Designing a Minibinder for a Fungal HMG Box Protein

How does a small protein grip a site that is part charged strand and part helical surface? The target, a fungal HMG box domain-containing protein, offers an extended stretch crowded with arginine and lysine, along with helices that mix aromatic, aliphatic and charged side chains. A binder must compensate for the water it displaces from both.

Target sequence: MPPKEAKRRTQRRKKDPNAPKRGLSAYMFFANENRDIVKAENPNITFGQVGKVLGEKWKALTAEEKEPYEAKAKADKKRYESEKELYMATQVHADDEEEEK

Starting binder, 76 residues: PSSVYVINRSKDGTWYVVQLEGDWLYIYEAESEEEAKRIAGDDYIEYDPDNFLFNPDSEDDLDEVEDLAELFLSLQ

The two are predicted to dock like this:
């Protein structure tokens, strides 16, 4: 539990696991591909420390080295938009009659 | 129950700590990085420190931080 003096701003419920997953950022693709490597290289590392190492590694990448991850993020944004359109079309709600978004 | 903490900086310089616990996200405001780390404790994730400025009023940003937290929770 955080200390009592921390200012809790708000809370929300986790999103519906059946809703389309948002497009992942380039950093998220990098983290996905490299987290197990960092963990394997540092067997006793905590997950927070893995995140710090990944953040440092990401910051050290050149723009050229980031490019494949940015391409994946762009493609995933398109995937999300397509899935969101399909998800919206299959929703059975009183407002199903609205125009295409 | 396990919690995962993500420390974020906003565009206006405010720090936020997002705690994933059970089915809920809890968002805490901190006035400095030091305070944010004190709220999160010793084991936190710092998300894309150079390029991601967290907006706690953005559902998109909350979803992204949730996905990050779940990613790292799956390691443990």
């Amino acid at each position: 539990m955080p200390p009592k003096e921390a200012k809790r701003r708000t809370q929300r419920r986790k999103k519906d696991p059946n809703a389309p997953k948002r497009g992942l950022s380039a950093y998220m693709f990098f983290a996905n591909e490299n987290r197990d490597i960092v963990k394997a290289e540092n067997p006793n590392i905590t997950f927070g420390q893995v995140g710090k190492v990944l953040g440092e590694k990401w910051k050290a990448l050149t723009a050229e080295e980031k490019e494949p991850y940015e391409a994946k993020a762009k493609a995933d944004k398109k995937r999300y938009e397509s899935e969101k359109e399909l998800y919206m079309a299959t929703q059975v709600h009183a407002d199903d009659e609205e125009e295409e978004k | 129950p396990s919690s995962v903490y993500v420390i974020n900086r906003s565009k206006d310089g405010t720090w936020y700590v997002v705690q994933l616990e059970g089915d809920w996200l809890y968002i805490y405001e901190a006035e400095s990085e030091e305070e944010a780390k004190r709220i999160a404790g010793d084991d936190y994730i710092e998300y894309d420190p150079d390029n991601f400025l967290f907006n706690p009023d953005s559902e998109d940003d909350l979803d992204e931080v949730e996905d990050l937290a779940e990613l790292f929770l799956s390691l443990q």

Structures and binding verdicts alike come from computed models, not measurements. Each candidate is compared with the parent sequence, the best design so far, and its mutations carry forward only if it becomes the new parent. Mutations always refer to the binder.

1. Binder strand residue W24 lies against target Q11, R12 and R13, while helix residue D63 pairs with target R12 and touches K15 and R22. What verdict would you give W24F/D63E? Neutral; predicted binding is flat. F24 meets target R9 and Q11, and E63 pairs with target R22, apparently trading contacts evenly.

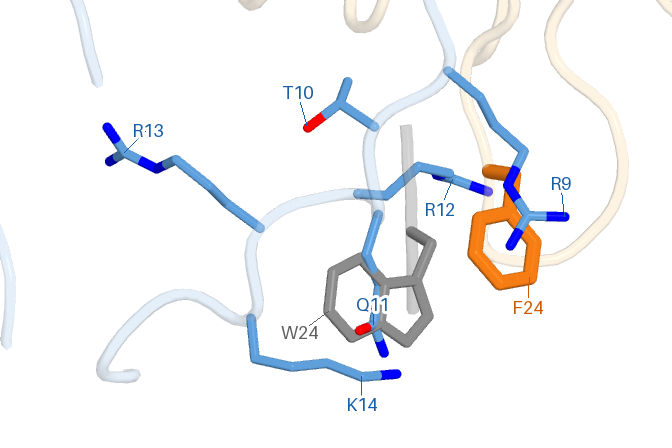
W24F beside target R9 to K14, with the old side chain gray, the new one orange and target residues blue. The close-ups each come from a single predicted structure, whose polar contacts are dashed; the text goes by what most predictions agree on, which may be fewer bonds.

2. E59, in the binder's second helix, forms a salt bridge with target R12. Is E59M affinity-enhancing, affinity-reducing or affinity-neutral? Affinity-neutral, by prediction. Methionine finds no lasting contact, suggesting that this bridge contributes little.

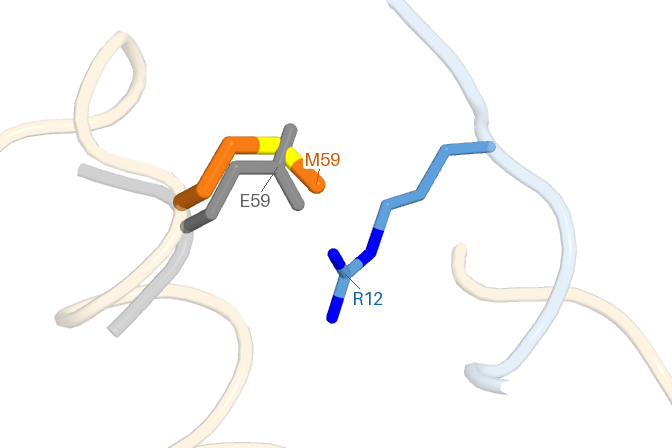
E59M with target R12.

3. W24 rests on the target's Q11 to R13, and binder loop residue D43 hydrogen-bonds to target T46 and G48 while touching F47. In what direction, if any, would W24F/D43G move binding? Downward, in a prediction that yields no reliable bound arrangement. Since candidate 1 tolerates W24F, losing the aspartate is a plausible but unproven cause.

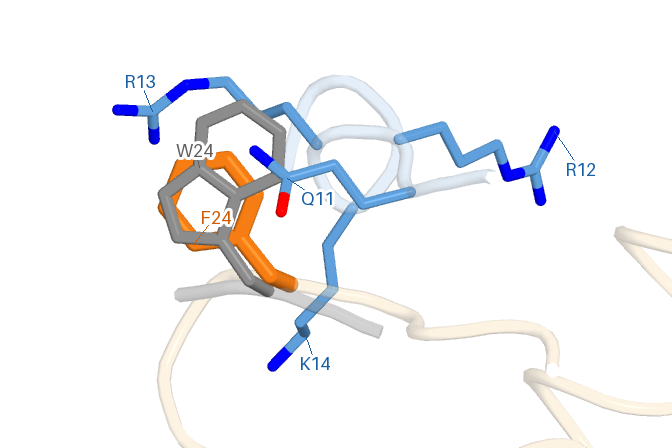
W24F with target Q11 to K14.

4. Binder loop residue E46 has no steady partner, and terminal Q76 leans on target F47. Does E46D/Q76N affect binding? It doesn't appear to in the model. D46 remains unengaged and the shorter N76 only grazes target F47, which binder P1 now touches, perhaps compensating.

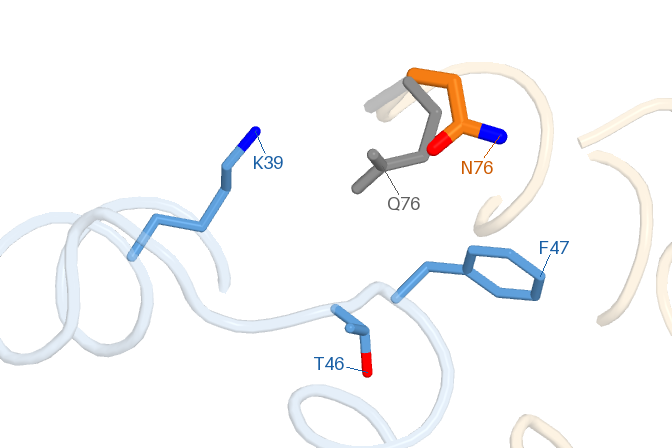
Q76N with target K39, T46 and F47.

5. The parent sequence still sets W24 against target Q11, R12 and R13. True or false: W24F alone would favor binding? False; predicted binding is unaffected. The binder shifts, F24 meets target R9 and Q11, and binder D23 moves its backbone hydrogen bond from target K14 to R12. The strands seem able to pair in more than one alignment.

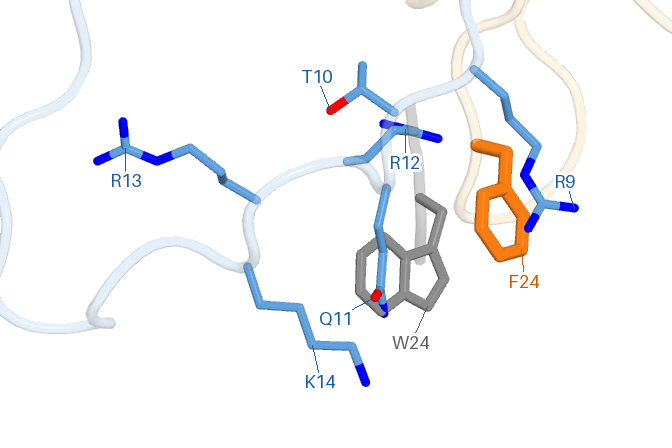
W24F with target R9 to K14.

6. Binder strand residue Y28 touches target P2 and R8, and helix residue L75 touches target R35. Would a colleague be correct that Y28S/L75I binds more poorly? No, computed binding is comparable. S28 merely brushes target A6 and K7, while I75 reaches target R35 and K39. The effects may be small or may cancel.

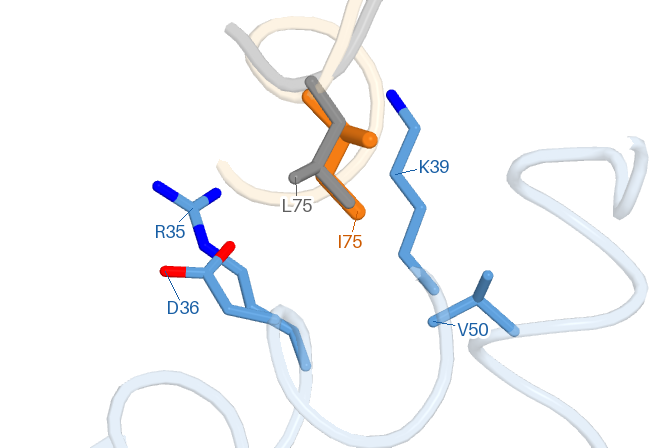
L75I with target R35, D36, K39 and V50.

7. In the binder's long loop, Y44 grazes target G48 and N51 has no steady partner. What is your verdict on Y44L/N51I? Favorable; predicted binding goes up, and this becomes the parent sequence. L44 still grazes target G48, but I51 nestles against target Y27, G55, W58 and K59, and binder D50 pairs with that lysine. Burying a nonpolar side chain beside aromatic rings probably helps, though neither mutation is tested alone.

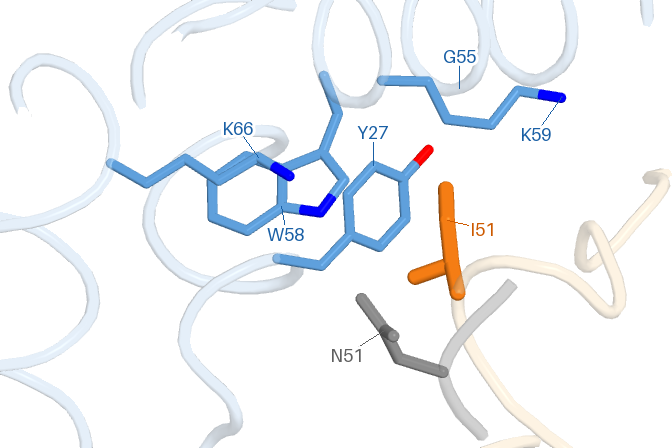
N51I with target Y27, G55, W58 and K59.

8. Binder loop residue Y47 rests against target Y27, while D57 currently lacks a steady partner. Would you class Y47I/D57Y as enhancing, reducing or neutral for affinity? Affinity-reducing, the model predicts. Neither new residue holds a target contact. Lost ring-to-ring packing could explain this, although D57Y may contribute.

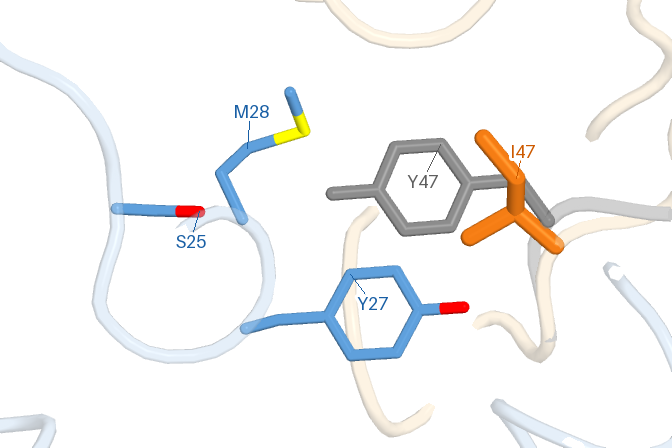
Y47I with target S25, Y27 and M28.

9. On the binder's third strand, W24 now touches target T10, Q11 and R12, and I27 shares a backbone hydrogen bond with target R8. Which way, if any, would W24V/I27F move binding? Downward, by prediction. F27 keeps the backbone bond, but V24 reaches only target Q11, and binder D50 loses target K59. Valine may cover too little surface, but its effect is not isolated.

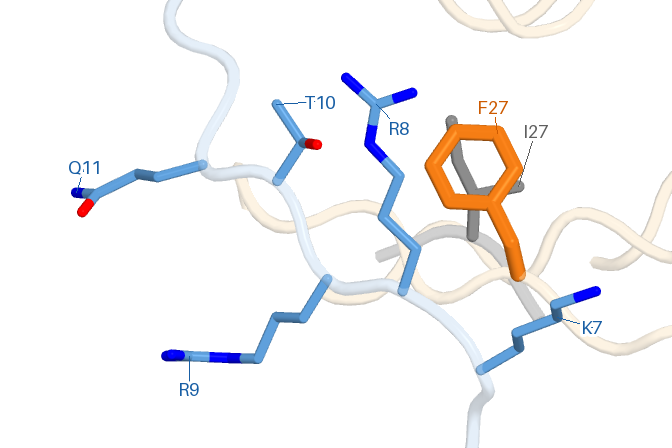
I27F with target K7 to Q11.

10. Binder loop residue L44 skims target G48, and helix residue L73 makes no steady contact. Does L44Y/L73R affect binding? It seems to: modeled binding improves, giving a new parent sequence. The restored Y44 only brushes target F47 and G48, and R73 has no steady partner. Binder D67 gains target M28, but the contacts do not clearly explain the improvement.

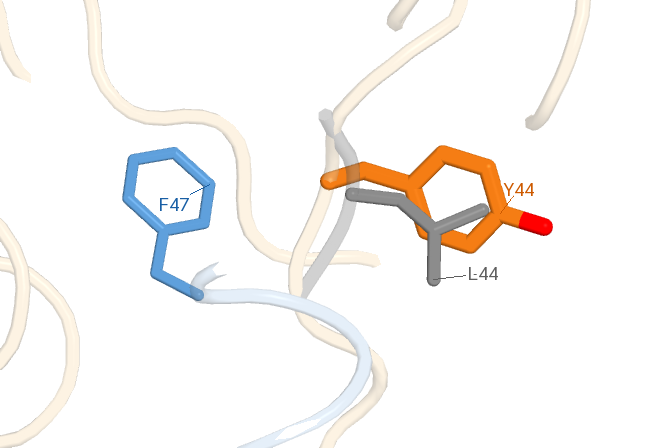
L44Y with target F47.

11. Binder D50 lies against target K59 in a salt bridge, and I51 sits among target Y27, G55, W58 and K59. True or false: D50E/I51M would favor binding? False; it is predicted to disfavor binding. E50 keeps the bridge without the packing, and M51 loses target G55. Longer, more flexible side chains may fit this patch less snugly.

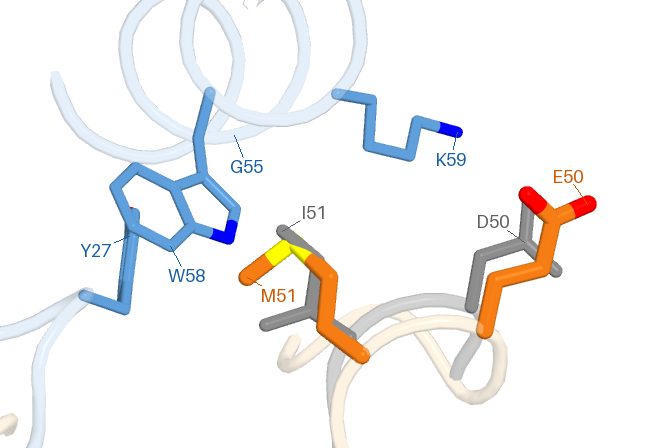
D50E/I51M with target Y27, G55, W58 and K59.

12. Binder loop residue D48 touches and pairs with target K59, while helix residue F72 covers target F47, V50 and G51. Would a colleague be correct that D48G/F72L binds more poorly? Yes, predicted binding is far weaker. G48 loses its hold on the target, and L72 retains only target F47. Two patches seem loosened at once, and this candidate cannot apportion the blame.

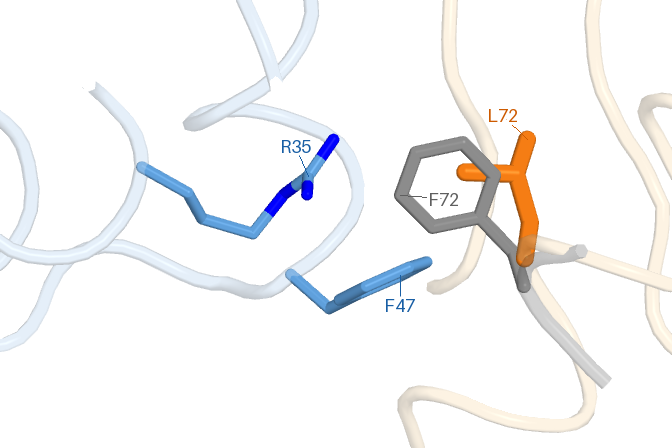
F72L with target R35 and F47, the old binder overlaid on the new pose.

13. The parent's F72 still covers target F47, V50 and G51. What verdict would you give F72L alone? Favorable; computed binding goes up, and this becomes the parent sequence. Leucine keeps all three partners, perhaps fitting more comfortably than a rigid ring. That implicates D48G, alone or in combination, in candidate 12's decline.

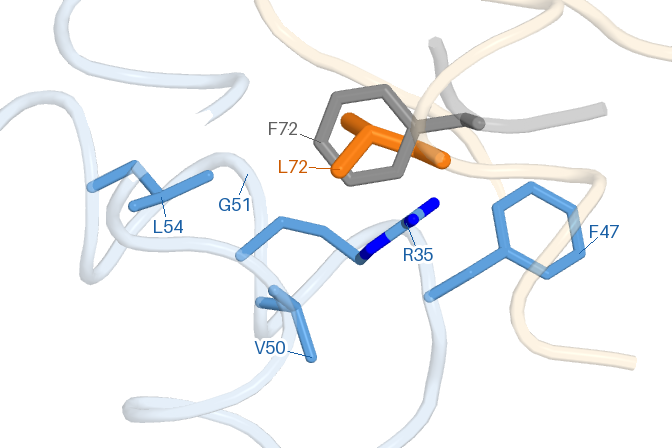
F72L with target R35, F47, V50, G51 and L54.

14. Binder helix residue E59 now has no steady target contact. Is E59D affinity-enhancing, affinity-reducing or affinity-neutral? Affinity-neutral in the model. D59 is likewise unengaged and keeps the negative charge, so shortening it presumably matters little.

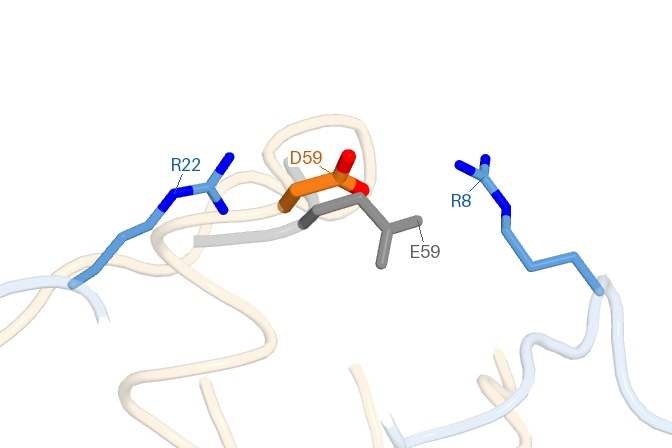
E59D with target R8 and R22.

15. W24 now lies along target R9, T10 and Q11, and binder helix residue S74 hydrogen-bonds to target R35. In what direction, if any, would W24K/S74Q move binding? Neither; predicted binding stays put. K24 touches only target T10, and Q74 preserves the hydrogen bond. Binder Y26 moves onto target R8 and T10, possibly compensating for the missing ring.

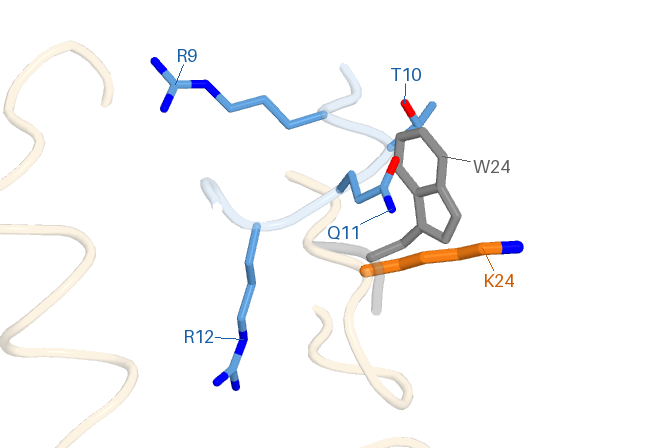
W24K with target R9 to R12.

16. Binder loop residue D12 has no steady partner, while D48 both presses against and pairs with target K59. Does D12N/D48E affect binding? It seems to: predicted binding weakens. N12 stays unengaged, and E48 keeps the salt bridge but loses the packing. As in candidate 11, length may matter alongside charge, though removing D12's charge could also count.

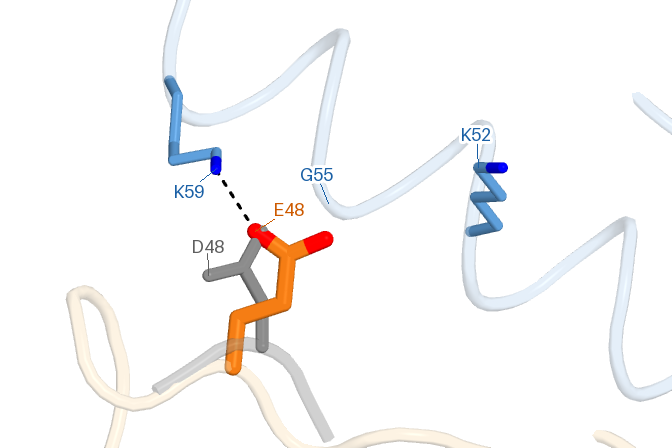
D48E with target K52, G55 and K59.

17. Binder strand residue E29 pairs with target K7, and L75 sits among target R35, K39, F47 and V50. True or false: E29A/L75W would favor binding? False; computed binding falls sharply. The binder shifts, and A29 holds target K7 through the backbone alone. W75 meets target A31, N32, R35 and L54 instead. Tryptophan's bulk, the lost salt bridge or both may be responsible.

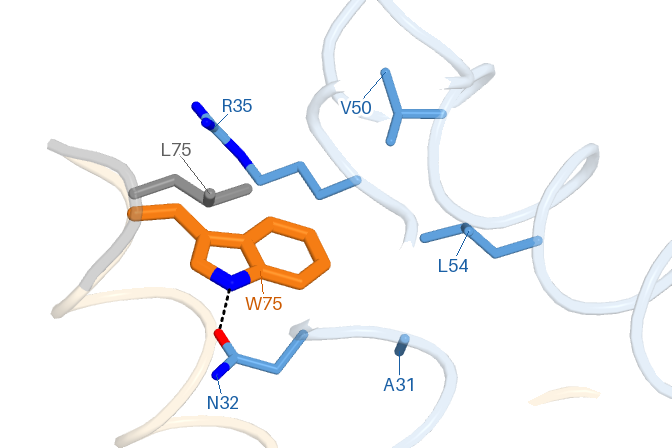
L75W with target A31, N32, R35, V50 and L54, the old binder overlaid on the new pose.

The best design is candidate 13, which carries N51I/F72L/L73R relative to the start. It is predicted to bind far better than the starting binder, with a confidently modeled interface.

Final sequence: PSSVYVINRSKDGTWYVVQLEGDWLYIYEAESEEEAKRIAGDDYIEYDPDIFLFNPDSEDDLDEVEDLAELLRSLQ

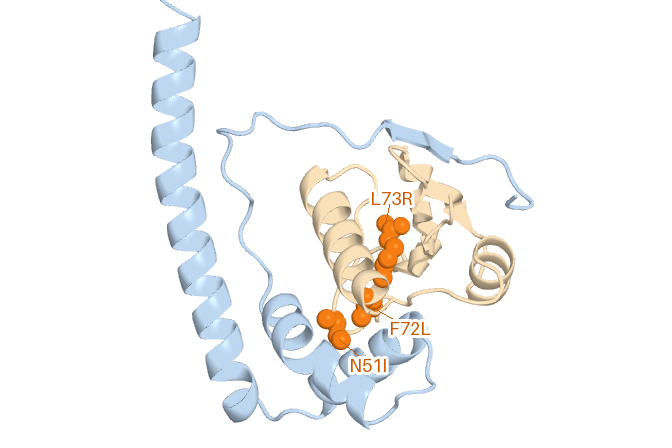
The final complex, with the target pale blue, the binder pale orange and side chains that differ from the start as orange spheres.

The predictions favor moderately sized aliphatic side chains against the target's helices: binder I51 beside target Y27 and W58, and binder L72 and L75 beside target F47 and V50. They also favor an aromatic binder Y47 against target Y27, and short acidic side chains at binder positions 48 and 50 for target K59. Binder R73 is retained without an evident favorable contact.

Along the target's basic stretch, the models favor backbone pairing by binder residues 23 to 27, supported by acids such as binder E29, E66 and E70. Binder position 59 is permissive, and position 24 tolerates phenylalanine or lysine in the backgrounds tried. The changes to avoid, all inferred from paired mutations, are removing the binder's acids at 29, 43 or 48, lengthening residues 48, 50 or 51, losing the ring at 47, combining W24V with I27F, and placing tryptophan at 75.